Designing a minibinder against YjhB

The target is ADP-ribose pyrophosphatase YjhB, a NUDIX family protein from Actinomycetes.

Target sequence: MIRAGVVLLSEHGIAAIERVRDGRTYHVLPGGQVEDGESPAEAARREVHEELGLLVKIRAAVAVVHFGDSTQHYFVADMIGGEFGTGDGPELDSPVDSERGSYRAVWLPVTDLAACDLRPRPIATALQTAPDPWWLLEGWMETPVVLEESG

Starting binder sequence: ESLVERLGRLSIKQAGVRAFFKLARAKKERPDEDKEKIIEEVVDEVAEDEELKEFLREFLRAVVEKGFSDLEEMPEEFSKLLKELIERYASQ

Folding the sequences together gives this model.
């Protein structure tokens, strides 16, 4: 399984999708499955538009996260248009008690990533503990990291 | 209107961090090449605004003068230098 997502850092923090499911709240980086005929970078750009309503230019790959048989490719991007929160991906106003739960685009302050249970956790931990997440991400653009997500 | 008022502190910081890593990569790949030539290449890659280019030249020259370590390190010294330079341009 190949998935792709984006680490999008701004003055408001990290862009994420809030999920509320069975009374539990957690967050995920925007992203999704890489479809046939698209690269991971193309999938990341598409998913950001679908989930966040943003148009982005992919800058570079920064991380590969392994979770079981799943491989997740993460990219840093620059915002070039759109309006945050206007996405039309998975049902944003689905019934909360449905099998899919609810989805909401949010900015998470970097100091809150662990408290918000942001996934993947290795990326969230790295961003939150770095002295400067901007320097961290630029360093990862030069030397992408391979991380393991454990259950 | 100052550079900082036109572009914002975050935008300038981002450009500075990008320039630092491009400089470090270029020096690793071409250790004997003239440092001013490398600086101009990096500045032209990172910025189009002429005042931002001048800011980046000043920053990268300071980086070269102090020396820098491996690309994998995130030197607090250079982060502090970048922040101080941004504040100097803001106070003009």
């Amino acid at each position: 399984m190949i998935r792709a997502g984006v680490v999008l850092l701004s003055e408001h923090g990290i862009a994420a999708i809030e999920r509320v499911r069975d009374g539990r709240t957690y967050h995920v980086l925007p992203g999704g499955q890489v479809e046939d005929g698209e690269s991971p970078a193309e999938a990341a750009r598409r998913e950001v538009h679908e989930e966040l309503g943003l148009l982005v230019k992919i800058r570079a790959a920064v991380a590969v996260v392994h979770f079981g048989d799943s491989t997740q490719h993460y990219f840093v991007a620059d915002m070039i248009g759109g309006e945050f929160g206007t996405g039309d991906g998975p049902e944003l106003d689905s019934p909360v008690d449905s099998e899919r739960g609810s989805y909401r685009a949010v900015w998470l302050p970097v100091t809150d990533l662990a408290a918000c249970d942001l996934r993947p956790r290795p990326i969230a931990t790295a961003l939150q503990t770095a002295p400067d997440p901007w320097w961290l991400l630029e360093g990862w653009m030069e030397t992408p990291v391979v991380l393991e997500e454990s259950g | 209107e100052s550079l900082v008022e036109r572009l914002g502190r975050l935008s300038i910081k981002q450009a500075g961090v990008r320039a630092f890593f491009k400089l470090a990569r270029a020096k690793k790949e071409r250790p004997d090449e003239d440092k001013e030539k490398i600086i101009e290449e990096v500045v032209d890659e990172v910025a189009e605004d002429e005042e931002l280019k001048e800011f980046l030249r000043e920053f990268l020259r300071a980086v070269v003068e102090k020396g820098f370590s491996d690309l994998e390190e995130m030197p607090e010294e250079f982060s502090k230098l970048l922040k101080e330079l941004i504040e100097r341009y803001a106070s003009q």

Every structure described here, and every gain, loss or lack of change in affinity, is a computed estimate rather than a measurement.

1. Arg25, in the binder's second helix, forms a salt bridge with the target's Glu142. What does R25Y do? Predicted affinity falls sharply, and the starting sequence remains the working design. No reliable bound structure emerges, but tyrosine has no positive charge to offer the glutamate, which is a plausible cause.

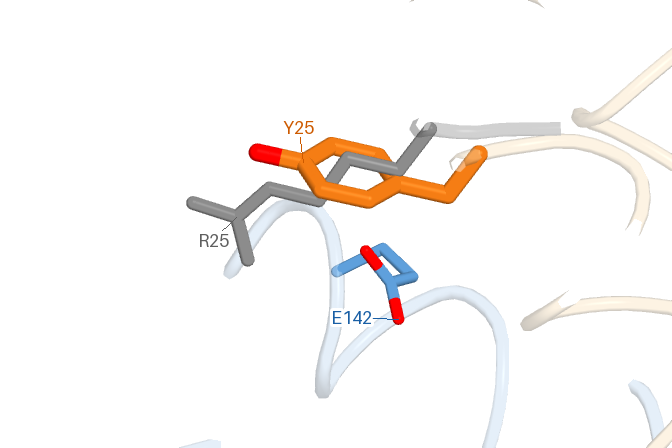
R25Y beside the target's Glu142, with the old side chain in gray, the new one in orange and target residues in blue. Here and below, any dashes link polar atoms that lie close in one sampled model; the description keeps to bonds found in a majority of the models.

2. In the same binder helix, Val17 rests against Trp135 and Glu138 of a target helix. How does V17I fare? Predicted affinity rises greatly, and this candidate becomes the working design. Isoleucine keeps those contacts and also reaches the target's Trp134. Its extra carbon probably fills space beside the tryptophans and buries more nonpolar surface.

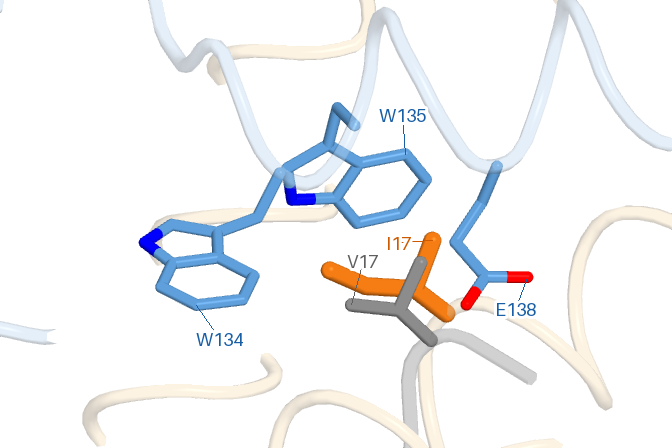
V17I with the target's Trp134, Trp135 and Glu138.

3. The binder's Arg18 lies against the target's Glu138, close to the like-charged Arg59. What follows from R18E? Predicted affinity decreases steeply, so Arg18 stays. Glutamate pairs with Arg59 but now sits beside the negative Glu138, apparently trading one repulsion for another. Elsewhere, the binder's Met74 gains contacts, while Lys13 slips off the target's Trp134, Pro75 leaves Trp135, and Ser79 loses its hydrogen bond to that ring.

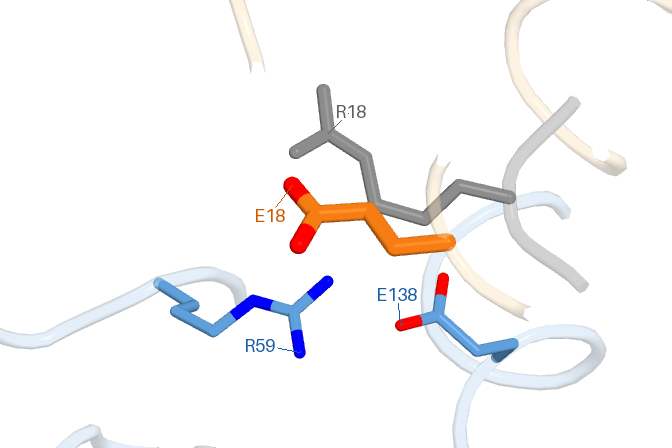
R18E with the target's Arg59 and Glu138.

4. Phe20 in the binder's second helix and Pro75 in its fifth both touch the target's Trp135. What happens with F20L and P75R together? Predicted affinity increases, and both enter the working design. Leu20 still meets Trp135, while Arg75 spans it and the target's loop residue Pro131. The binder's Leu71 and Glu72 take over from Ser79 at Trp135, and Arg25 gains a hydrogen bond to the target backbone at Glu142. A better fit around Trp135 may be responsible, though this candidate cannot divide the credit between the mutations.

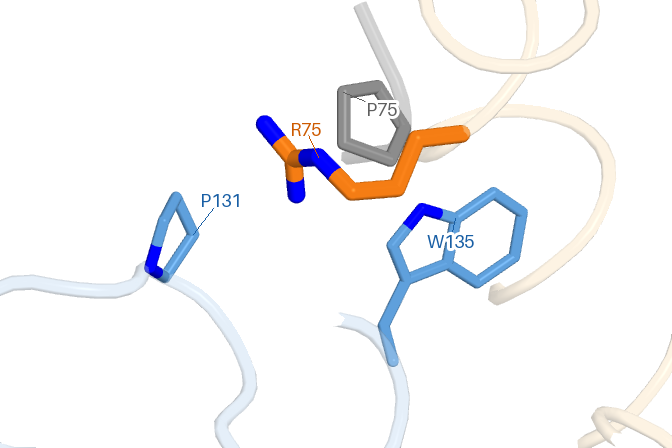
P75R with the target's Pro131 and Trp135.

5. The binder's Phe21 lies across Trp135, Glu138, Gly139 and Glu142 of the target helix. What is the effect of F21G? There is a large decrease in predicted affinity, and the mutation is dropped. The complex cannot be modelled with confidence. Glycine removes a broad packing surface and may also destabilize the binder's helix.

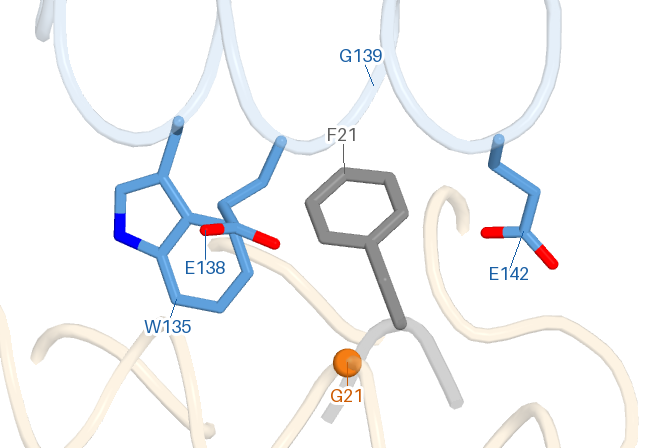
F21G with the target's Trp135, Glu138, Gly139 and Glu142.

6. What if F21M puts methionine on that same stretch of target helix? Predicted affinity falls a long way, so Phe21 is retained. Methionine touches the target's Trp135, Glu138 and Gly139 but misses Glu142. A flexible chain, although hydrophobic, probably covers this surface less well than a flat ring.

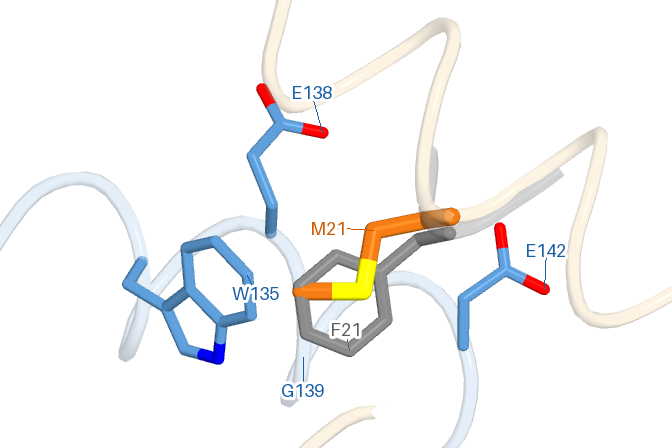
F21M with the target's Trp135, Glu138, Gly139 and Glu142.

7. The binder's Arg75 leans on the target's Pro131 and Trp135. How does the reversion R75P compare? Predicted affinity decreases sharply, and Arg75 stays. Proline only grazes Trp135, and the binder's Glu72 loses its hydrogen bond there, although Phe78 gains contact. Since Leu20 is still present, this suggests that arginine was important to the gain in candidate 4.

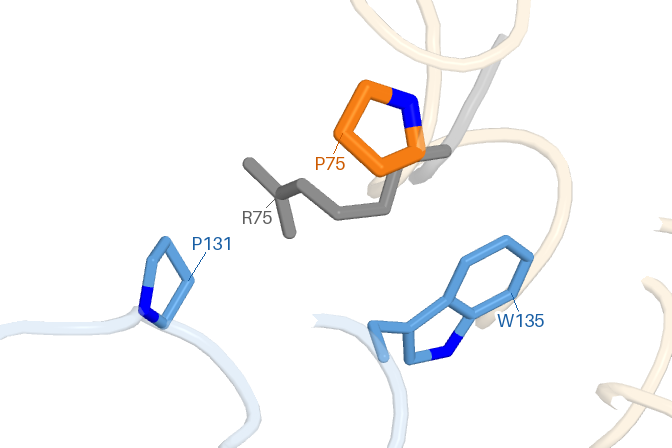
R75P with the target's Pro131 and Trp135.

8. What does R75G do at this site against the target's Pro131 and Trp135? It brings a steep fall in predicted affinity and is discarded. Glycine hardly meets Trp135, and the hydrogen bonds from the binder's Glu72 and Arg25 disappear. Merely avoiding proline in the helix is therefore not enough, and arginine's long reach likely matters.

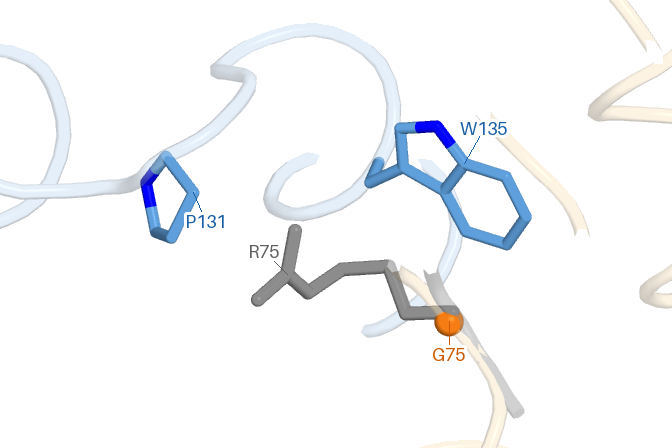
R75G with the target's Pro131 and Trp135.

9. Lys13, in the binder's second helix, forms a salt bridge with the target's loop residue Asp132 and lies along Trp134. What comes of K13H? Predicted affinity falls heavily, so lysine is kept. No dependable binding arrangement is found. Histidine is shorter and mostly uncharged at neutral pH, so it probably cannot both cover the ring and pair with the aspartate.

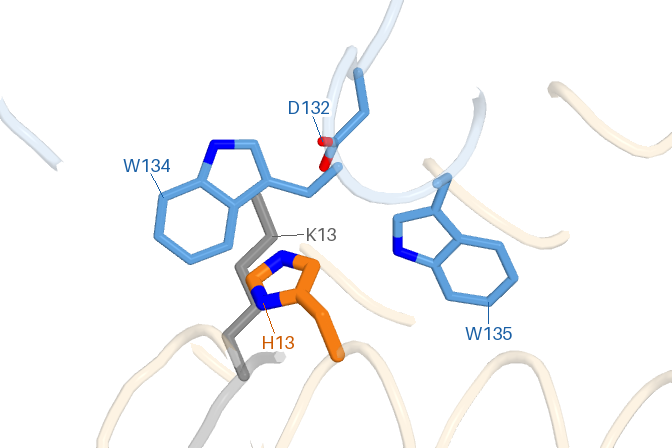
K13H with the target's Asp132, Trp134 and Trp135.

10. F21Y adds a hydroxyl to the binder ring that covers the target's Trp135, Glu138, Gly139 and Glu142. How does predicted affinity respond? It decreases greatly, and Phe21 remains. Tyrosine loses Glu142, while the binder's Ile17 parts from Trp134, Leu71 parts from Trp135, and Arg25 loses its backbone hydrogen bond. The hydroxyl may be hard to accommodate without shifting the whole interface.

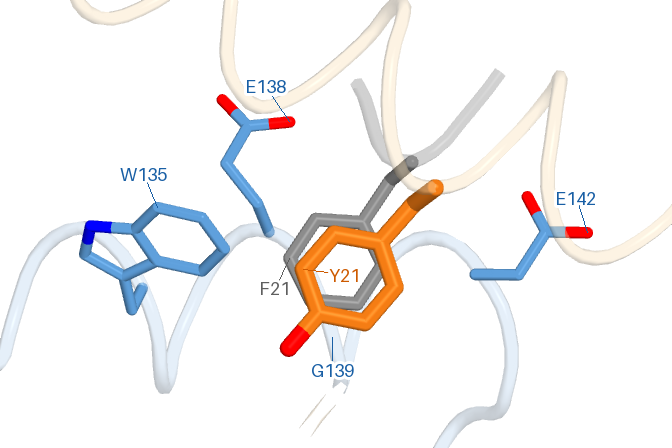
F21Y with the target's Trp135, Glu138, Gly139 and Glu142.

11. The binder's Ile17 nestles against the target's Trp134, Trp135 and Glu138. What results from I17R? Predicted affinity falls drastically, leaving the working design unchanged. The modelled placement is too uncertain to read contacts from. Despite the acidic target residues nearby, a long, charged side chain probably fits poorly where compact nonpolar ones sit well.

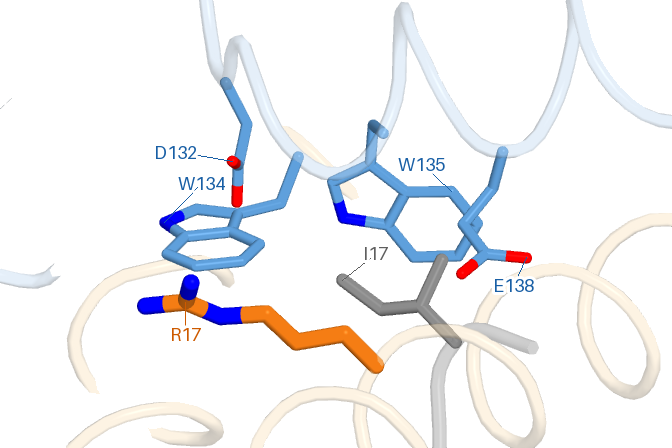
I17R with the target's Asp132, Trp134, Trp135 and Glu138.

12. Ser79, in the binder's fifth helix, now only brushes the target's Trp135. What does S79L do? Predicted affinity holds about steady, and serine is retained. Leucine packs against the target's Asp132 and Trp135, so the contacts alone do not explain the lack of benefit.

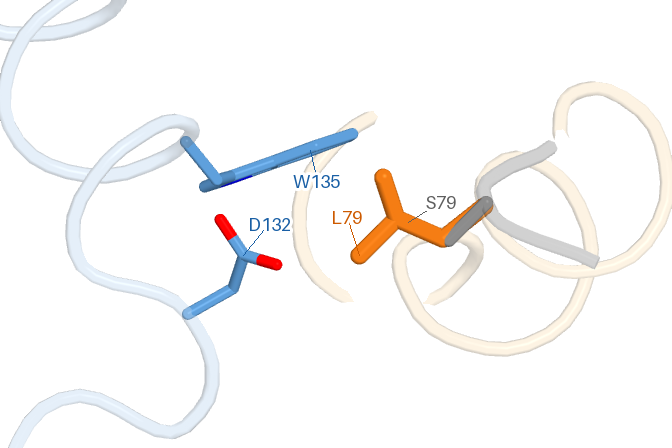
S79L with the target's Asp132 and Trp135.

13. The binder's Leu71 touches the target's Trp135, as does Arg75, which also reaches Pro131. How do L71Q and R75K fare together? A large fall in predicted affinity follows, and neither is kept. Gln71 makes no lasting target contact, and Lys75 retains only Trp135. The binder's Ser79 regains its hydrogen bond, but Glu72 and Arg25 lose theirs, and Ile17 leaves Trp134. Looser packing around the tryptophans is a likely cause, though neither mutation can be blamed individually.

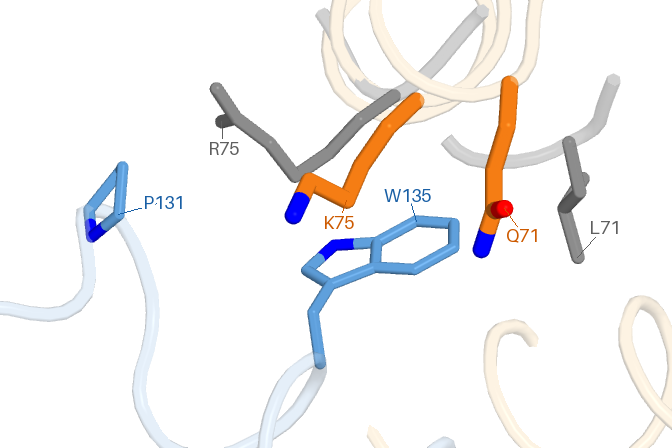
L71Q and R75K with the target's Pro131 and Trp135.

14. Gln14, in the binder's second helix, rests on the target's Trp134. What is the effect of Q14R? Predicted affinity rises, making this candidate the working design. Arginine keeps Trp134 and forms a salt bridge with Asp78 on a target strand, which seems to outweigh its closeness to the positive Arg59. Meanwhile, the binder's Arg25 settles against Glu142, and Arg18 comes away from Glu138.

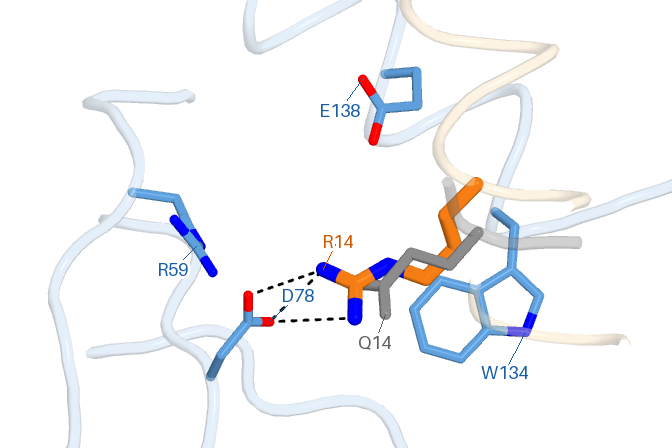
Q14R with the target's Arg59, Asp78, Trp134 and Glu138.

15. The binder's Phe21 still spans the target's Trp135, Glu138, Gly139 and Glu142. What happens with F21Q? Predicted affinity decreases sharply, and the mutation is set aside. No trustworthy complex is obtained. Together with glycine, methionine and tyrosine, the polar glutamine suggests that this site needs both the shape and the nonpolar character of phenylalanine.

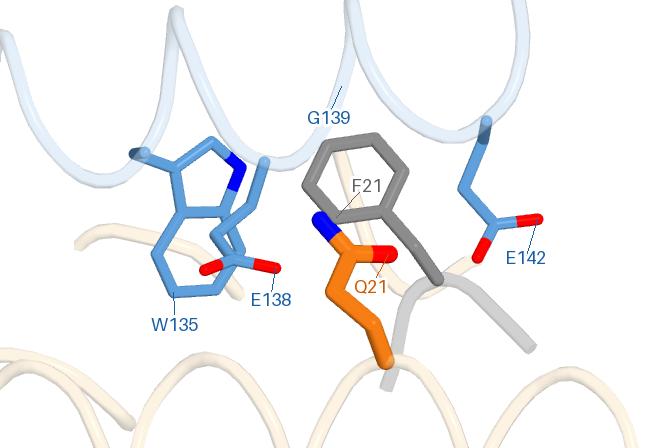
F21Q with the target's Trp135, Glu138, Gly139 and Glu142.

16. Leu10, in the binder's second helix, sits against the target's Trp134. How does L10K compare? Predicted affinity falls, so leucine stays. Lysine touches the target's Glu11 instead, with no salt bridge. The binder's Arg18 gains contact with Arg59 and pairs with Asp78, while Arg25 loses its backbone hydrogen bond. These gains probably cannot repay the lost nonpolar cover on Trp134.

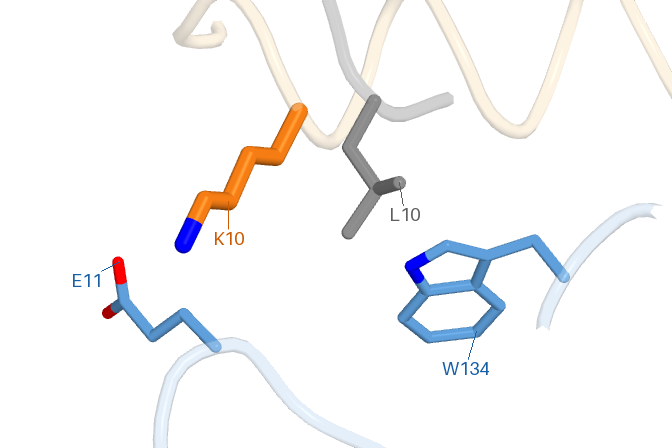
L10K with the target's Glu11 and Trp134.

17. The binder's Arg25 holds the target's Glu142 through a salt bridge, a backbone hydrogen bond and packing. What does R25M do? Predicted affinity decreases steeply, and arginine is kept. Methionine scarcely reaches Glu142, and added contacts from the binder's Leu10 and Arg18 do not compensate. As with tyrosine, losing arginine's charged, hydrogen-bonding tip is the likely reason.

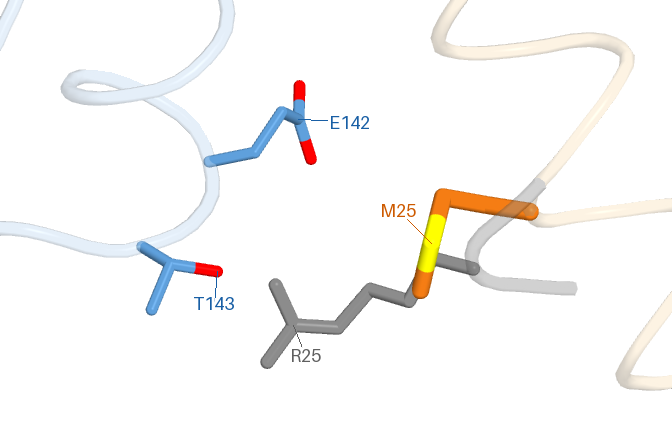
R25M with the target's Glu142 and Thr143.

The best design overall is candidate 14, which carries Q14R, V17I, F20L and P75R. Its interface is modelled with confidence, and its predicted affinity is far above that of the starting binder.

Final binder sequence: ESLVERLGRLSIKRAGIRALFKLARAKKERPDEDKEKIIEEVVDEVAEDEELKEFLREFLRAVVEKGFSDLEEMREEFSKLLKELIERYASQ

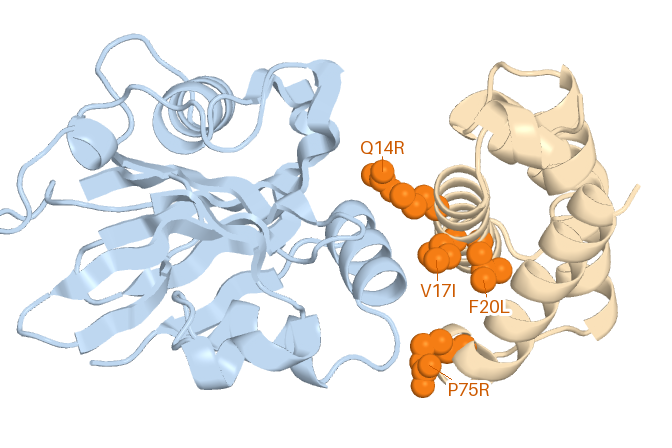
The whole final complex, with the target in pale blue, the binder in pale orange and the side chains that differ from the start as orange spheres.

The predictions favor a binder that covers the target's Trp134 and Trp135 and the helix surface beyond them. On the binder's second helix, that means nonpolar Leu10 on Trp134, branched Ile17 against both tryptophans, and Phe21 lying across Trp135 and Gly139. From the fifth helix, long Arg75 reaches Pro131 and Trp135. The binder's Leu20, Leu71 and hydrogen-bonding Glu72 also surround Trp135, although their individual value is not established.

Around this core, the predictions favor positive binder residues facing the target's acids: Lys13 at Asp132, Arg14 at Asp78 and Arg25 at Glu142, where Lys22 also forms a salt bridge. They disfavor a positive charge at binder positions 10 and 17, glutamate at 18, histidine at 13, uncharged replacements at 25, and proline or glycine at 75. Position 21 tolerates none of the substitutes tried, even tyrosine, while a bulkier leucine at 79 brings no predicted benefit.